Researcher: The target is a stress-response A/B barrel domain-containing protein from Trichoderma, possibly a single domain of it, and the binder is a nanobody.

Target sequence: MAIIHLVLLAFKADAAPEAIADANAGLLALKDNCLHATTKTPYIKSVTGGINNSPEGRNNGLTHGFSFEFGSFEDRAYYLKEDPAHQSLVAKLIPIVEKLTVFDYETGVFQ

Starting nanobody: DVQLVESGGGLVQPGGSLRLSCAASGRISDDAFIGWFRQAPGKEREFIGAIDWLLDKRYYALSEKGRFTISRDNSKNTLYLQMNSLRPEDTAVYYCAAINFNTEKFIIIEYWGQGTLVTVSS

The two are predicted to dock like this:
Amino acid sequence: MAIIHLVLLAFKADAAPEAIADANAGLLALKDNCLHATTKTPYIKSVTGGINNSPEGRNNGLTHGFSFEFGSFEDRAYYLKEDPAHQSLVAKLIPIVEKLTVFDYETGVFQ
Amino acid sequence: DVQLVESGGGLVQPGGSLRLSCAASGRISDDAFIGWFRQAPGKEREFIGAIDWLLDKRYYALSEKGRFTISRDNSKNTLYLQMNSLRPEDTAVYYCAAINFNTEKFIIIEYWGQGTLVTVSS
């Protein structure tokens, strides 16, 4: 079972390039920085991200995409509610993000 | 529209404490973030922390060493910032902001209060 957490965003036009670079690097680094509360080992199975390169023009102004893979609903719940590395990253995003959408699914589940 | 009114600023000695209030009125989306920023003279605005209104989850900027705590009172639609162990470097105008999501266009809409001055000085 895999749980996919998709984050699509756009940065504010006046966001500093250095802040954007730091946010992108910080999002990717969550793979290593998000540690399980008891084992102190990484629990996110995969983090990927990049800038939109679809030629279809259907991105609705969202420019950056990130995909996170969790092995359980418990891990995703901890990530969203408790993980201090995630909380610190969100604090960096709040002042510089202009657009955001989040979409989660369990692989193969359509009912 | 959302209106935000900050209060509780003033003069405080180093090492002291102060509690700021932010009263919110108007339509706040259920999934809004509401939080605190500050701006010292000649510096850029700095994020302090916010609450995800729907999930009652708090986010704090790095490195205030746990000196600042955000809380809310749903019955009064009010957000608080408790500031402890204040230092001269904390002197700034403190702003409350609401960050609403427009789900039709995926855009973030920001509402800002007028600010309250905090001065930390002997």
């Amino acid at each position: 079972m895999a749980i996919i957490h998709l984050v699509l965003l756009a940065f504010k036009a006046d966001a500093a390039p250095e802040a954007i670079a730091d946010a992108n690097a910080g999002l990717l680094a969550l793979k290593d920085n998000c540690l399980h509360a008891t084992t102190k080992t990484p629990y996110i199975k995969s983090v990927t991200g990049g800038i939109n390169n679809s030629p279809e023009g259907r991105n609705n102004g969202l420019t950056h995409g990130f995909s996170f893979e969790f092995g359980s609903f418990e891990d995703r719940a901890y990530y969203l509610k408790e993980d201090p590395a995630h909380q610190s990253l969100v604090a960096k995003l709040i002042p510089i993000v202009e657009k955001l959408t989040v979409f989660d699914y369990e692989t193969g589940v359509f009912q | 529209d959302v209106q935000l009114v900050e209060s509780g600023g003033g003069l405080v000695q180093p090492g002291g404490s102060l509690r700021l209030s932010c009263a919110a009125s108007g339509r706040i989306s259920d999934d809004a973030f509401i939080g605190w920023f500050r701006q010292a003279p000649g510096k850029e605005r700095e994020f302090i922390g916010a609450i995800d209104w729907l999930l009652d989850k708090r986010y704090y900027a790095l490195s205030e060493k746990g000196r600042f705590t955000i809380s809310r009172d749903n019955s009064k639609n009010t957000l608080y910032l408790q500031m402890n162990s204040l230092r001269p470097e904390d002197t700034a105008v403190y702003y409350c902001a609401a960050i609403n999501f427009n789900t039709e266009k995926f855009i973030i809409i920001e509402y800002w209060g007028q600010g309250t001055l905090v001065t930390v000085s002997s």

Where is the site?

Modeller: It spans a helical stretch of the target from L80 to I94, a strand from E98 to T101, and loop residues K12, N60, L62, P95 and V97. Numbering is sequential along each chain, with no antibody scheme. Every structure and binding outcome here is computed, not measured.

Researcher: Each step is compared with the reference, the best design so far. The first replacement is F33N in CDR1, where phenylalanine rests on target I94. What happens?

Modeller: The variant is expected to be a far weaker binder. It has no reliable pose, but a small polar amide probably covers isoleucine poorly.

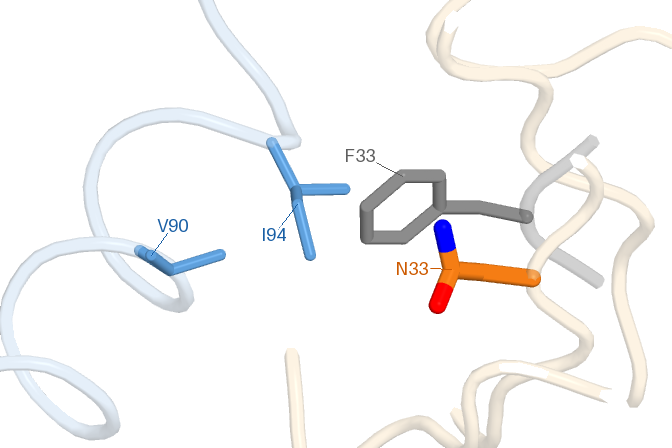
F33N near target V90 and I94, with the old side chain gray, the new one orange and target residues blue. Throughout, dashed lines are the polar contacts of just the one model drawn; the discussion ignores those that don't recur across predictions.

Researcher: Next is Y59R/F106S. In CDR2, Y59 touches target Q87, V90 and I94. In CDR3, F106 meets target N60, L62 and T101 and hydrogen-bonds to L100, backbone to backbone.

Modeller: The predicted effect is negative. Two rings go at once and the pose is uncertain, so neither replacement can be singled out.

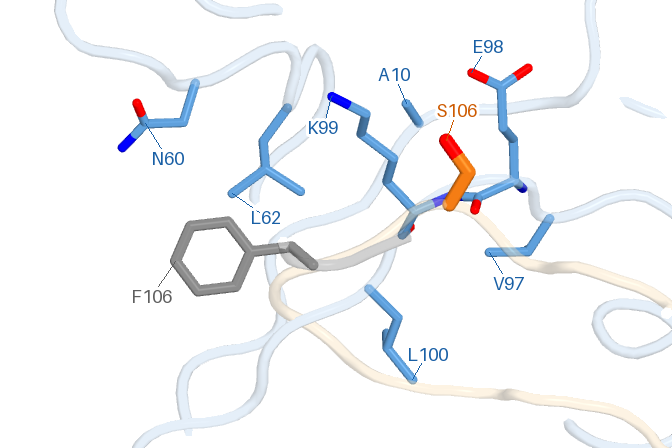
F106S, overlaid on the earlier design's pose, near target N60, L62 and L100.

Researcher: And F106G/I108R? Besides removing that same F106 ring, it replaces an isoleucine lying against target V97 and E98, with a backbone hydrogen bond to E98.

Modeller: The pair is far inferior by the score. Without a dependable pose, the cause stays open.

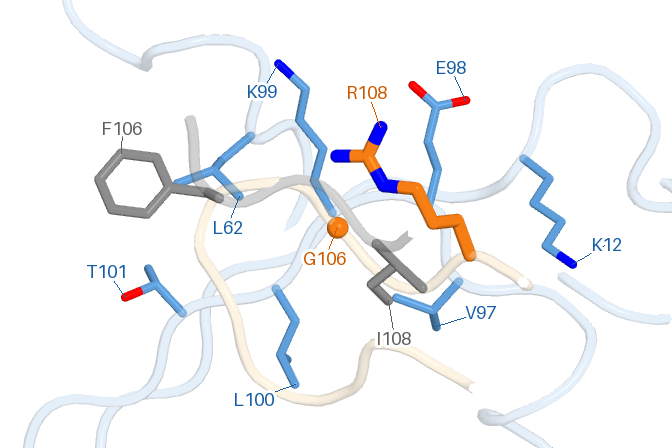
F106G/I108R, overlaid on the earlier design's pose, near target K12, L62 and V97 to T101.

Researcher: What about F106Y, adding a hydroxyl to the ring beside target N60, L62 and T101?

Modeller: It is predicted to impair binding, with no trustworthy contacts to explain why. The starting design remains the reference.

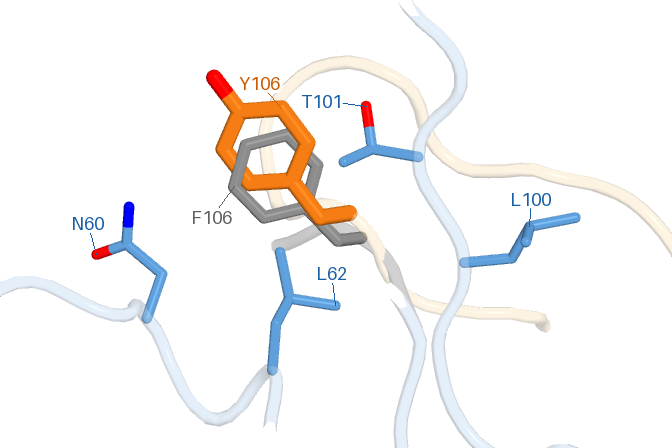
F106Y beside target N60, L62, L100 and T101.

Researcher: And I108R alone, at the position against target V97 and E98?

Modeller: This is expected to be a far stronger binder and becomes the reference. Arginine keeps the backbone bond, lies against target K12 and E98, and hydrogen-bonds to the backbone of I94 and V97. Those bonds probably outweigh the like charge of K12. Elsewhere, binder L55 reaches target K81, and binder K57 bonds to target D83 and H86.

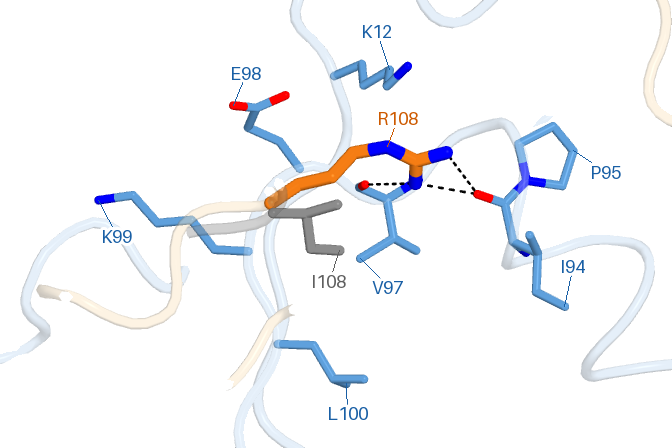
I108R among target K12, I94, V97 and E98.

Researcher: R108F then puts a ring in place of that arginine, bonded to target I94 and V97.

Modeller: The predicted effect is strongly negative. Phenylalanine touches target V97 and L100, but nonpolar contact apparently cannot replace the side-chain hydrogen bonds.

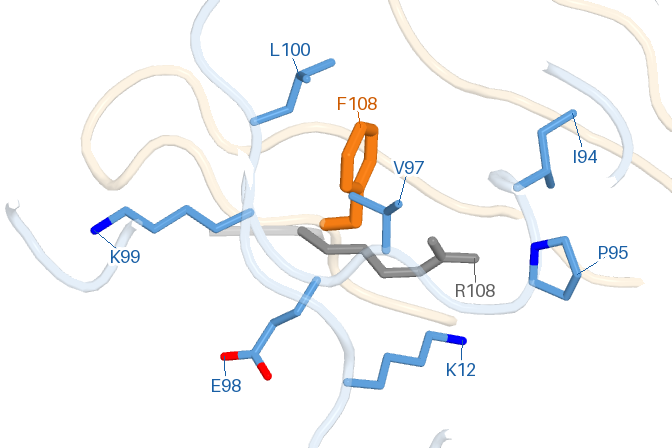
R108F near target I94, V97, E98 and L100.

Researcher: How about R58T/I107K? Binder R58 only grazes target Q87, and I107 leans on target K99.

Modeller: The pair is superior by the score, and both carry forward. T58 bonds through its backbone to target Q87, while K107 keeps the contact with target K99 and forms a salt bridge with E98. Either could account for the gain.

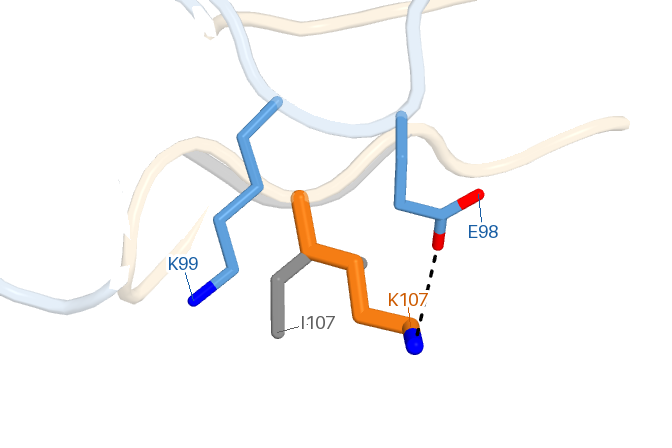
I107K beside target E98 and K99.

Researcher: The next step is F106L/R108L. Here F106 touches target L62 and T101 and bonds to L100, while R108 holds the target backbone at I94 and V97.

Modeller: It is predicted to impair binding greatly. Binder L106 keeps its neighbours but loses the bond to target L100, and binder L108 retains only target E98. Losing arginine's bonds is a plausible cause, though this step does not isolate it.

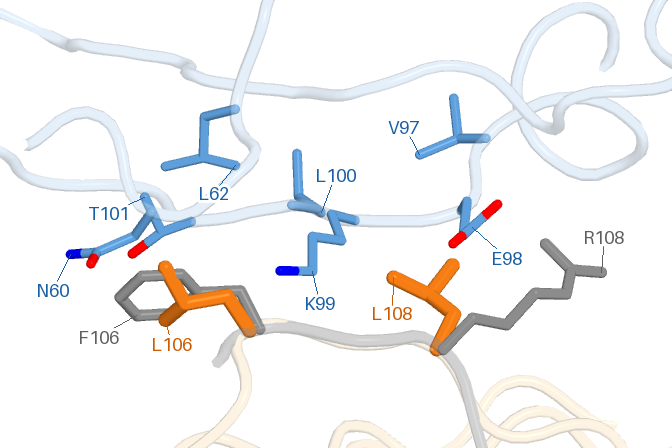
F106L/R108L near target L62, E98, L100 and T101.

Researcher: What does E110Y do? This CDR3 glutamate forms a salt bridge with target K12.

Modeller: The result is far inferior by the score. Tyrosine hydrogen-bonds to target K12 and the I94 backbone, but binder R108 loses touch with K12, and binder K107 with target K99. The bulky ring may disturb its neighbours.

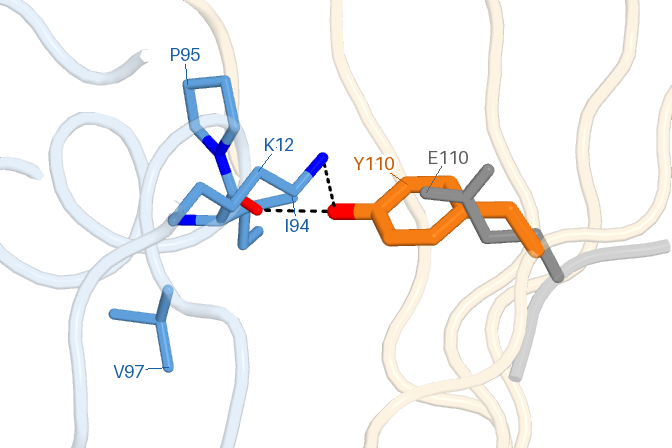
E110Y near target K12, I94, P95 and V97.

Researcher: And K107F, where lysine pairs with target E98 and rests on K99?

Modeller: A much weaker binder is expected. The ring still meets target K99, but the salt bridge disappears, as does binder F101's contact with K99. That suggests a positive charge suits this spot.

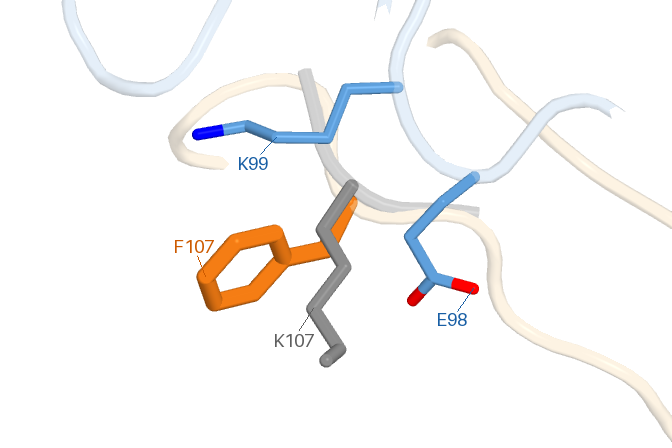
K107F beside target E98 and K99.

Researcher: F101V changes a CDR3 ring lying across target V97, K99 and L100.

Modeller: Its predicted effect is large and negative. Valine touches target V97 and L100 and gains a backbone bond to L100, while binder F106 loses its own bond there and its contact with target L62. The larger ring probably helps seat the loop.

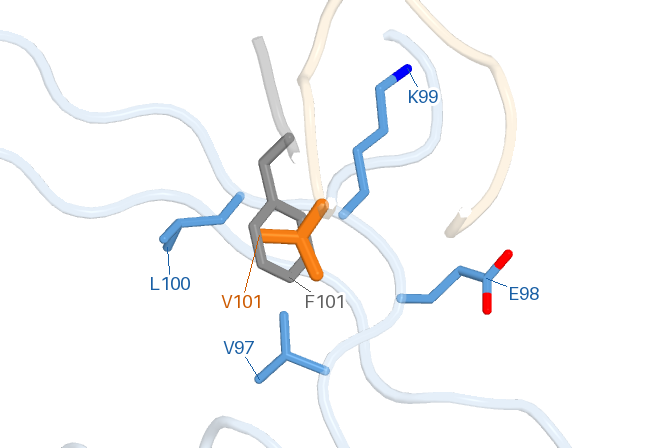
F101V against target V97 to L100.

Researcher: In CDR2, what about K57T? The lysine touches target K81 and Q87 and bonds to the K81 backbone.

Modeller: It is predicted to improve binding and joins the reference. Threonine keeps both contacts without the hydrogen bond. Removing a positive charge beside target K81 may help, though the contacts alone don't explain the gain.

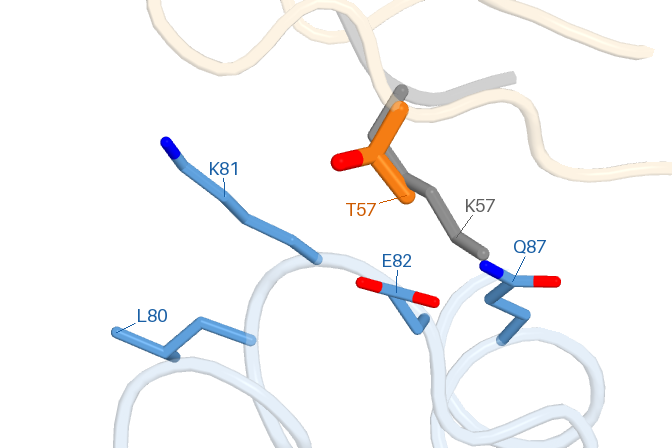
K57T near target L80, K81, E82 and Q87.

Researcher: Y59W enlarges the ring that now sits on target Q87, V90, A91 and I94.

Modeller: By the score, it is far inferior. Tryptophan meets the same residues, but binder F33 loses target I94, perhaps because the wider ring shifts the fit against the helix.

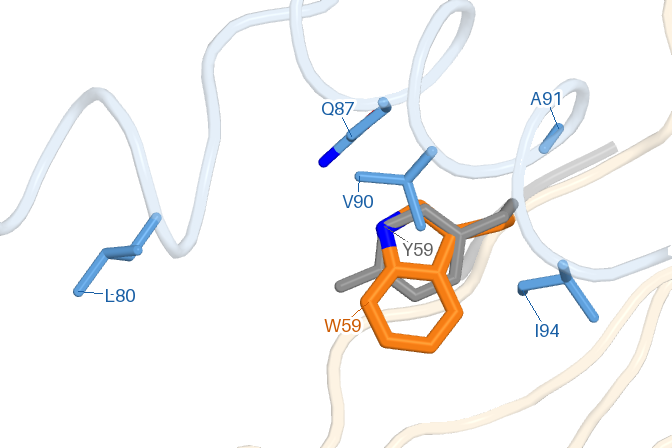
Y59W against target Q87, V90, A91 and I94.

Researcher: And E110Q, which neutralizes the salt-bridge partner of target K12?

Modeller: The predicted effect is about neutral, and the reference keeps glutamate. Glutamine only brushes target K12, so the bridge looks dispensable. That points to bulk as tyrosine's likelier problem.

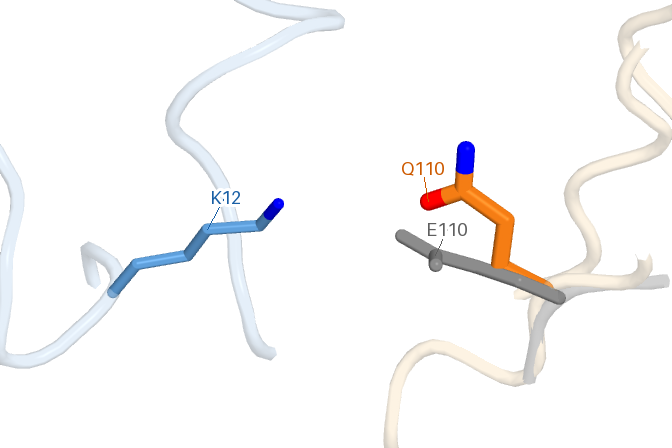
E110Q beside target K12.

Researcher: R108Y offers a ring with a hydroxyl where arginine bonds to target I94 and V97. How does it compare?

Modeller: It is expected to be a far weaker binder. Tyrosine touches only target E98, and binder F106 loses target L62 and L100. A hydroxyl seemingly cannot stand in for arginine's several hydrogen-bond donors.

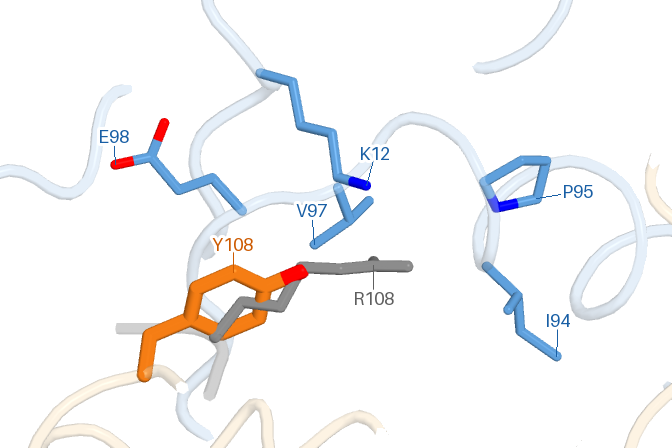
R108Y near target K12, I94, V97 and E98.

Researcher: What about F106G alone, removing the ring that rests on target L62 and T101?

Modeller: It is about level by the score, so F106 stays. Glycine keeps the backbone bond to target L100, which may matter more than the ring. Yet F106G/I108R was far inferior to the start, so this tolerance probably depends on the surrounding sequence.

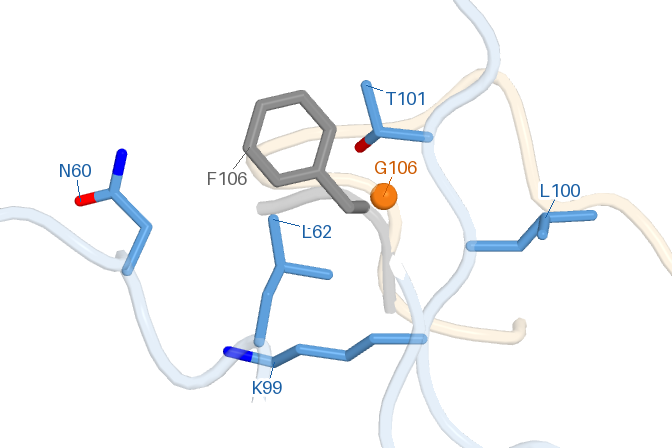
F106G near target L62, L100 and T101.

Researcher: And R108H/E110Q? Both old residues contact target K12, and the arginine also bonds to the target backbone.

Modeller: The pair is predicted to impair binding severely. H108 makes no lasting contact, Q110 hardly reaches target K12, and binder F106 loses its hold. Since E110Q alone is neutral, the shorter histidine is the likely cause.

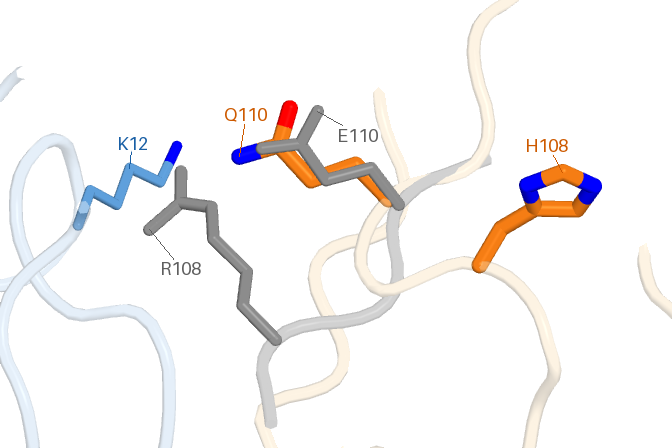
R108H/E110Q near target K12, with the old binder overlaid on the new pose.

Researcher: Which design ranks highest overall?

Modeller: The one carrying K57T/R58T/I107K/I108R. It is expected to be a far stronger binder than the start, and its interface is predicted with confidence.

Its sequence: DVQLVESGGGLVQPGGSLRLSCAASGRISDDAFIGWFRQAPGKEREFIGAIDWLLDTTYYALSEKGRFTISRDNSKNTLYLQMNSLRPEDTAVYYCAAINFNTEKFKRIEYWGQGTLVTVSS

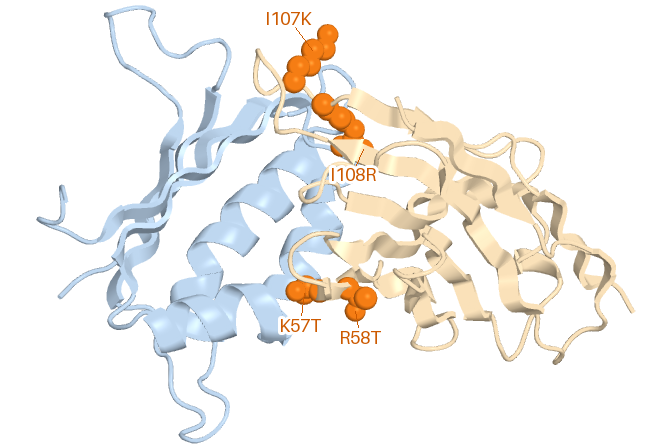
The whole final complex, with the target pale blue, the binder pale orange and side chains that differ from the start as orange spheres.

Researcher: So what does this target want from a binder?

Modeller: Over the target helix around A91 and I94, the predictions favor aromatic cover from binder F33 and Y59, alongside framework F47, which no step varies. At binder position 57, beside target K81, they prefer threonine to lysine.

Along the target strand, they favor phenylalanine at binder position 101 and backbone hydrogen bonds from positions 106 and 108. Above all, they favor arginine at 108, reaching the backbone of target I94 and V97. Lysine at binder 107 suits target E98, although its gain comes together with R58T.

The binder's F106 ring and E110 charge each look optional in the final design. The predictions argue against rings at 107, 108 or 110, tryptophan at 59, and smaller residues such as asparagine at 33 or valine at 101.